# Minibinder design against a saurian interleukin-8-like chemokine domain

The target was a chemokine interleukin-8-like domain-containing protein from Sauria.

Target sequence: MDGKSVAVALFLYLVLMVGSEGKALVKTEGKGFQCLCITTHSKFIPPKAIQNVKLSQRGPRCKNVEIIATLKGGRQVCLEPTAPWVRLTVKAILAR

Starting binder sequence: EPKAIEEIAKAIKELKKLVEARKRGGGKDKKEVLEAAIALIFRVEELIEEYKDSEERKKLEELLDELEKLVEEVNEMIEAES

The two are predicted to dock like this:
Amino acid sequence: MDGKSVAVALFLYLVLMVGSEGKALVKTEGKGFQCLCITTHSKFIPPKAIQNVKLSQRGPRCKNVEIIATLKGGRQVCLEPTAPWVRLTVKAILAR
Amino acid sequence: EPKAIEEIAKAIKELKKLVEARKRGGGKDKKEVLEAAIALIFRVEELIEEYKDSEERKKLEELLDELEKLVEEVNEMIEAES
């Protein structure tokens, strides 16, 4: 186990709110997390269309983990966390 | 390398056969196909970058398109079963 913690927990890392090691691809605000997503997208998006992903941890103001993808061209889309392609794709992108 | 491309093409054919044979199968089998197909997508994307200036790029892009369509199809099947 890495023993070094980051301010951001990775959803696919199966670390819900433990100060675990991870890349700083997803940053959260220090005063608590408010939900950024109103709806989620569950249709498959090819990985080549995804520039990066950010994971938002659960917090006092948002009880859901949110996955926010930035697409090529800059548009942001909230991905449905329960969709299997999302979990697999996000895991692979973050492992790069 | 050309051997990797042939192996990927064979793997795609086998995944397609599994999807057809198991359209009524359990969701676990489809999730395993989805996982394999997504892994192949990332592998093919690496090969496309490596073979960017060669004849193999065109074939790799065709394989990528097939994989993306397969993942889309399987994902829709899984969603319909939920």

All structures and binding outcomes here are in silico predictions from a model, not measurements.

## Binder helix 3 and the target's Ser42 to Lys48 stretch

The Asn75Asp mutant was a poorer predicted binder than its parent, the starting design. In the parent, Asn75 on helix 3 hydrogen-bonded to the backbone of target Ser42 and lay against target Trp85. The mutant could not be placed on the target with confidence, so its contacts were unknown. Aspartate has nearly the shape of asparagine, but it carries a charge and cannot donate a hydrogen bond. A charge partly buried beside the tryptophan ring may have been the cost.

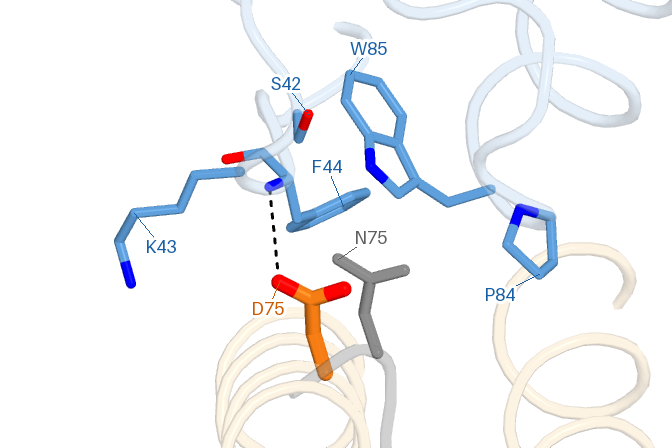
Asn75Asp near target Ser42, Phe44 and Trp85, with the old side chain in gray, the new one in orange and the target's residues in blue. Dashes in these pictures mark polar contacts in a single prediction; a bond that most other predictions lack is treated as absent in the text.

With Glu76His, predicted affinity was far lower. Binder Glu76, the next residue along helix 3, had only grazed target Lys43, and the mutant yielded no reliable complex. Histidine removed a negative charge near that lysine, which may have weakened an electrostatic attraction, but so marginal a contact did not explain so large a drop.

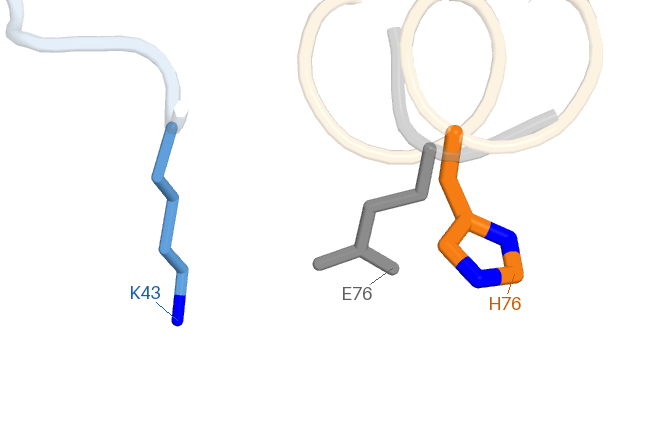
Glu76His beside target Lys43.

Val71Ile was expected to hurt binding badly. The parent's Val71, also on helix 3, rested against the ring of Phe44 in a target loop, whereas the mutant's binding mode was uncertain. Isoleucine is hydrophobic and branched like valine and has just one more carbon. The result suggested that there was little spare room against the phenylalanine.

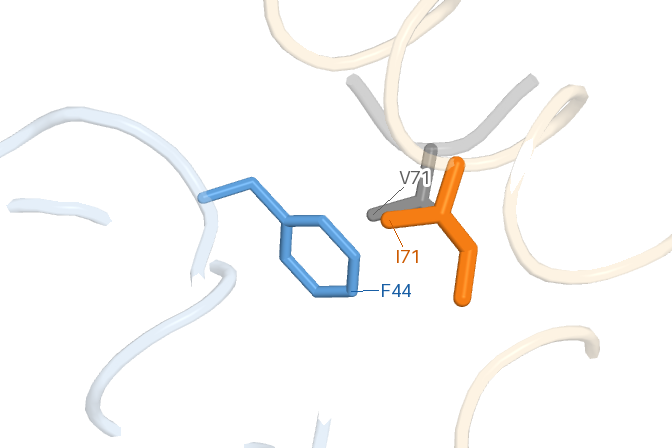
Val71Ile against target Phe44.

Glu68Met also gave a much poorer predicted binder. From helix 3, Glu68 had lain against target Phe44 and Pro46 and formed a salt bridge with target Lys48. No dependable structure emerged for the mutant complex. Methionine could in principle supply the nonpolar contacts but could not pair with the lysine, so the missing charge was a likely cause. The starting design remained the parent.

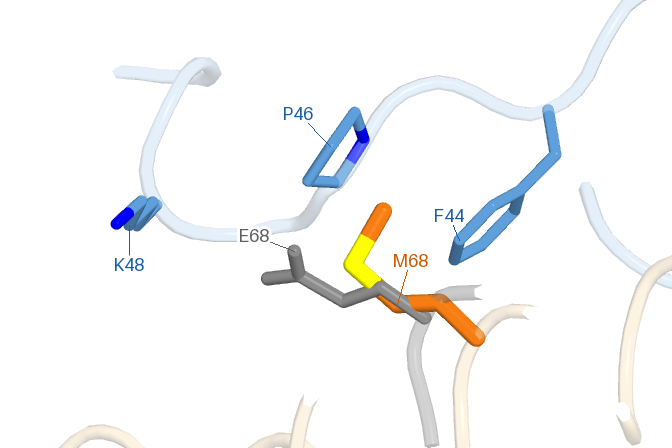
Glu68Met among target Phe44, Pro46 and Lys48.

## Binder helix 2 and the target's Pro84 to Arg96 stretch

Predicted affinity was higher with Lys31Leu, and this mutant became the parent. Binder position 31, on helix 2, touched target Pro84 both before and after the edit. A proline ring offers a nonpolar surface and nothing for lysine's charge to pair with. Leucine probably suited that surface better, although the partner itself did not change.

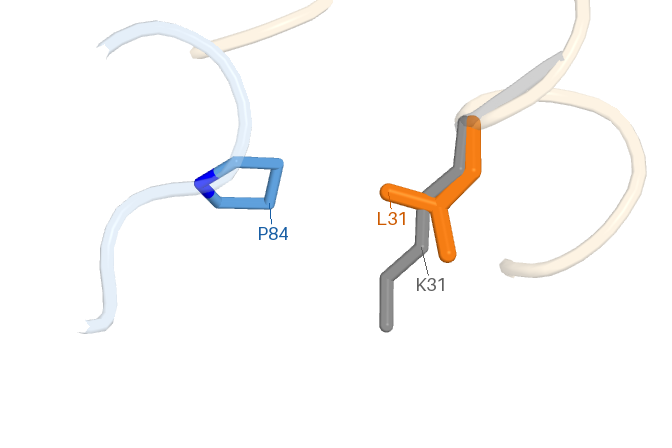
Lys31Leu at target Pro84, with the old binder laid onto the new pose.

The Glu35Ala mutant had a far lower predicted affinity than the new parent. Glu35 sat a turn further along helix 2, in contact with target Leu88, and with alanine there the model found no convincing placement. Glutamate can cover a leucine with the carbon part of its side chain while leaving its charged tip in water. Alanine offers neither the reach nor the charge, and this mutant could not show which mattered.

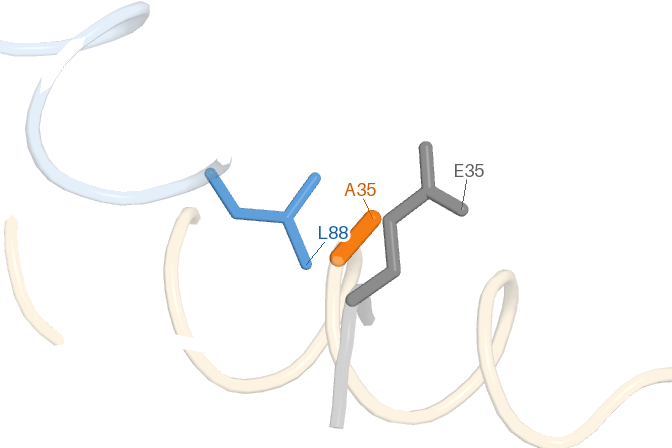
Glu35Ala next to target Leu88.

Phe42Met left predicted affinity about the same and was not carried forward. The parent's Phe42, on helix 2, spread across target Pro47, Thr89, Ala92, Ile93 and Arg96. Methionine kept Pro47, Ala92 and Arg96 but no longer reached Thr89 or Ile93.

Other contacts shifted too. Binder Glu35 gained a salt bridge with target Lys91, binder Ile41 met target Phe44, and binder Asn75 met target Pro84, while binder Glu68 lost its salt bridge with target Lys48. A flexible hydrophobic chain could apparently stand in for the ring, perhaps because these gains and losses balanced.

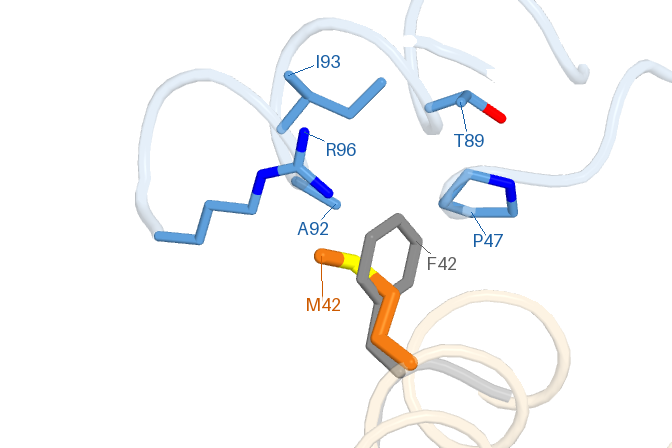
Phe42Met among target Pro47, Thr89, Ala92, Ile93 and Arg96.

Phe42Tyr produced a far poorer predicted binder. The contacts that phenylalanine had made with the same target patch gave way to an unresolved binding mode. Tyrosine adds only a hydroxyl, but that group lengthens a rigid side chain and needs a hydrogen-bonding partner. Since methionine had been tolerated, the site seemed to require a nonpolar side chain that fitted, whether aromatic or not.

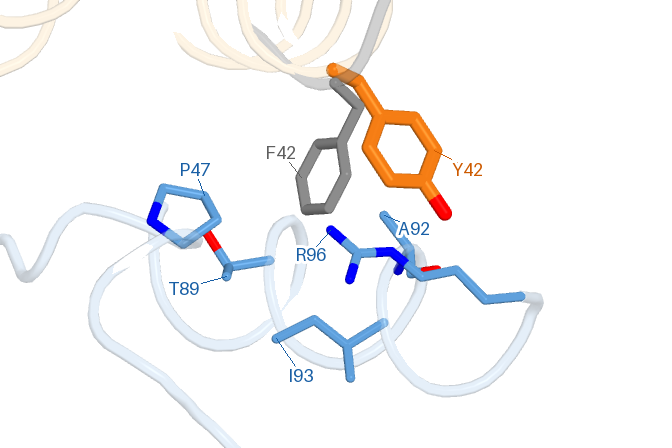
Phe42Tyr laid onto the parent's pose, with target Pro47, Thr89, Ala92, Ile93 and Arg96.

Predicted affinity fell sharply with Leu34Gln. Binder Leu34, on helix 2, had nestled against target Pro84, Trp85 and Leu88, and the mutant could not be positioned reliably. Those residues form a largely nonpolar surface that leucine matches well. Burying glutamine's amide there would probably strip it of water without replacing its hydrogen bonds.

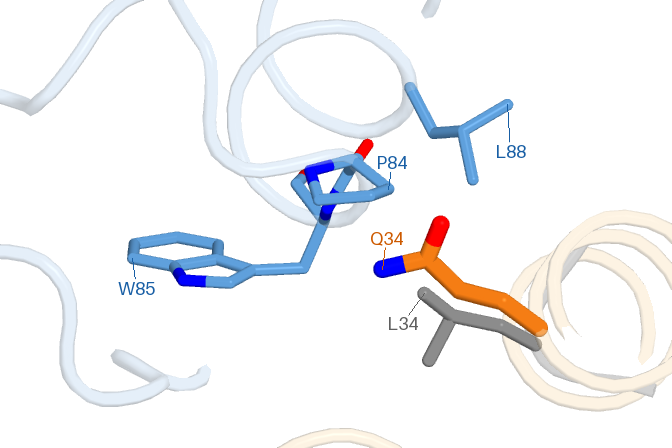
Leu34Gln laid onto the parent's pose, with target Pro84, Trp85 and Leu88.

Glu35Met was expected to hurt binding severely. Where the parent's glutamate had leaned on target Leu88, the methionine mutant gave no trustworthy contacts to compare. Methionine is long and hydrophobic enough to cover a leucine, so lost reach could not account for both this result and the one with alanine. The carboxylate itself seemed to matter. It may have been attracted to target Lys91, but that salt bridge had appeared in the Phe42Met mutant and not in the parent.

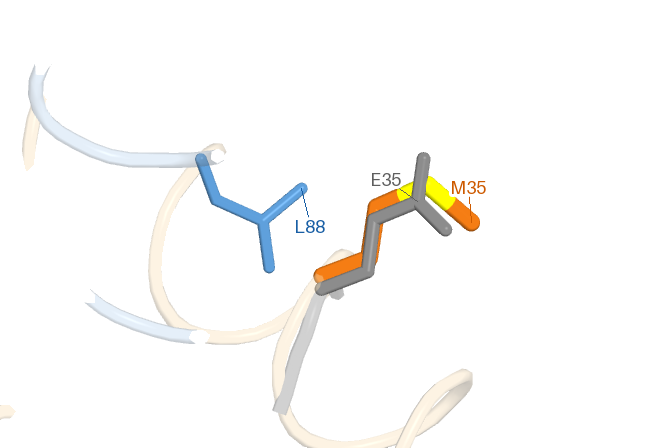
Glu35Met next to target Leu88.

## Around the target's Phe44 and Lys48

The Val71Arg mutant was a much poorer predicted binder. Valine's contact from helix 3 to target Phe44 was again replaced by an uncertain arrangement. Arginine can stack on aromatic rings, but it is far longer than valine and is charged. Together with the isoleucine result, this pointed to a tight space that favored a small side chain.

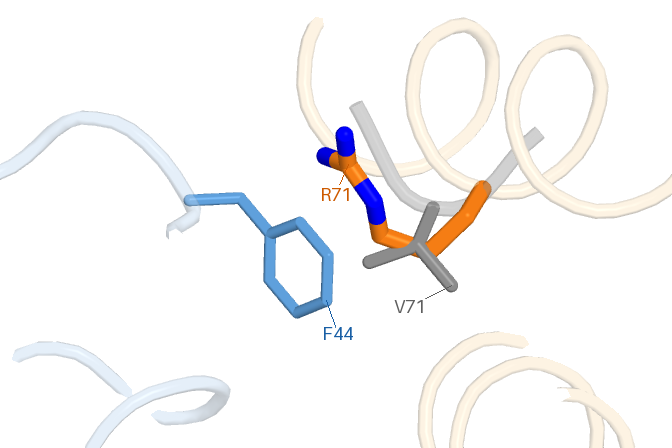
Val71Arg against target Phe44.

Glu45Met gave a better predicted binder and joined Lys31Leu in the parent. Glu45, on helix 2, had hydrogen-bonded to the backbone of target Lys48 and also pressed against that residue. Methionine gave up the hydrogen bond, stayed against Lys48 and added a contact with target Pro47. On helix 3, binder Asp65 gained a salt bridge with Lys48, and Glu68 came to lie against the same lysine.

The proline ring and the carbon chain of the lysine plausibly suited a nonpolar neighbor, with the acids of helix 3 left to satisfy the lysine's charge. The benefit could have come from the new packing, the new salt bridge or both.

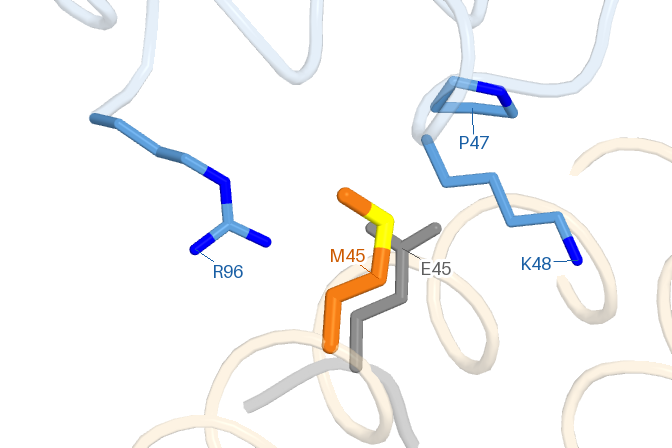
Glu45Met with target Pro47, Lys48 and Arg96.

Leu64Asp made little difference to predicted affinity, and the parent kept its leucine. Binder Leu64, on helix 3, had only brushed target Lys48. Aspartate formed a salt bridge with it, but binder Met45 lost its contact with the lysine. The exchange may have cancelled out, and with Asp65 and Glu68 already paired to Lys48, another acid probably had little to add.

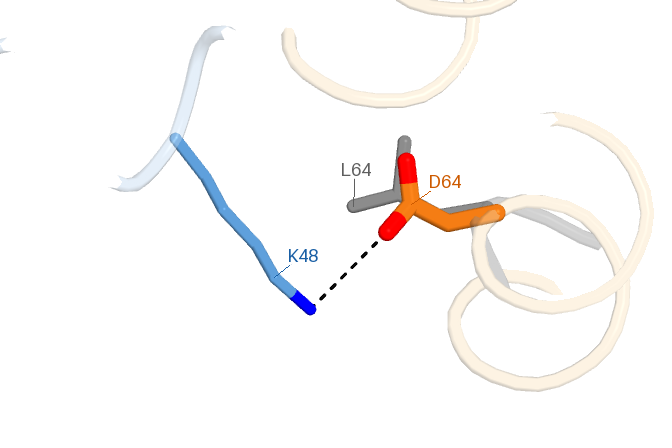
Leu64Asp beside target Lys48.

Predicted affinity was also essentially unchanged with Asn75Val, which was not retained. In this parent, Asn75 touched target Trp85 but did not show the earlier hydrogen bond to target Ser42. Valine kept the Trp85 contact and added one with target Phe44. The position thus accepted a neutral side chain, whether polar or nonpolar. That supported charge as the reason for the earlier Asn75Asp result, although the two edits were made in different parents.

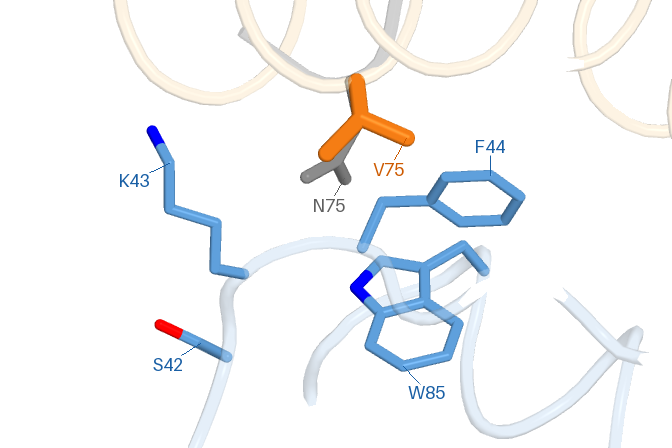
Asn75Val among target Ser42, Lys43, Phe44 and Trp85.

Glu68Asp was expected to help binding, and it was carried into the parent. Glutamate had lain against target Pro46 and Lys48 while forming a salt bridge with the lysine. Aspartate preserved the salt bridge and the Pro46 contact but no longer pressed along Lys48. No new contact explained the gain. The shorter, less flexible side chain may have held the charge in place with less crowding. Set beside Glu68Met, this suggested that the position depended on its charge more than on its length.

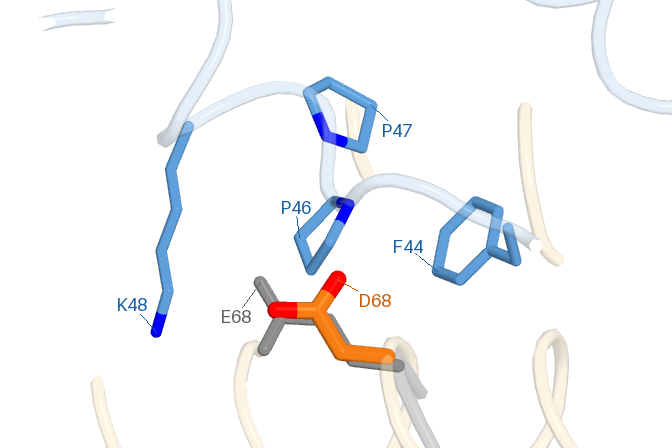
Glu68Asp with target Phe44, Pro46, Pro47 and Lys48.

## Binder helix 2 at the target's Leu88

Glu35Ala, now made in the parent carrying Lys31Leu, Glu45Met and Glu68Asp, again gave a far lower predicted affinity. Binder Glu35 had still been resting on target Leu88, and the alanine mutant once more lacked a credible bound structure. The edits near target Lys48 had evidently not made this glutamate dispensable, though its modest visible contact did not fully explain its importance.

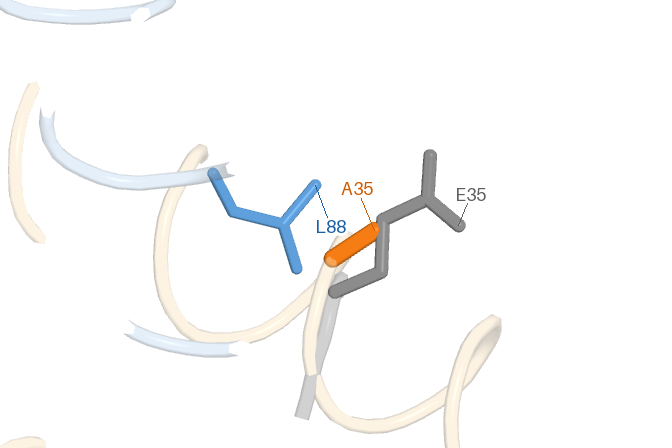
Glu35Ala in the later parent, next to target Leu88.

## What the target wants from a binder

The best design combined Lys31Leu, Glu45Met and Glu68Asp. It was a far better predicted binder than the starting design, and its interface was modelled with confidence.

Final binder sequence: EPKAIEEIAKAIKELKKLVEARKRGGGKDKLEVLEAAIALIFRVMELIEEYKDSEERKKLEELLDELDKLVEEVNEMIEAES

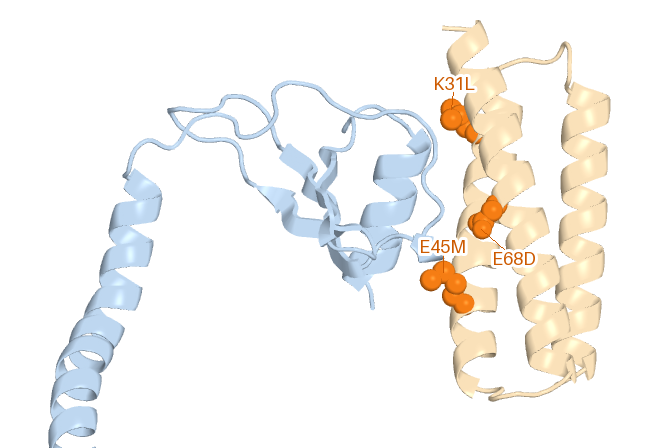
The whole final complex, with the target in pale blue, the binder in pale orange and the side chains that differ from the start as orange spheres.

On binder helix 2, the predictions favored a mostly hydrophobic face. Leu31, Leu34 and Ile38 covered the patch formed by target Pro84, Trp85 and Leu88. Ile41, Phe42 and Met45 gathered around target Pro47, with Phe42 extending to the target's Thr89 to Arg96 stretch, where methionine served about as well. Ile38 and Ile41 were never varied, so their roles rested on modelled contacts alone. The exception on this face was Glu35, which was favored over both alanine and methionine.

On binder helix 3, the predictions favored acids facing target Lys48, with Asp65 present and aspartate preferred to glutamate at position 68. They also favored the small Val71 against target Phe44 and a neutral residue at position 75 beside target Trp85. In the final model, Asn75 and the untested Glu79 hydrogen-bonded to target Ser42, and Glu79 paired with target Lys43.

The predictions argued against polar groups at binder positions 34 and 42, larger side chains at 71, a negative charge at 75, and removal of the acids at 35, 68 or 76. A further acid at position 64 brought no predicted benefit, even though it formed a salt bridge.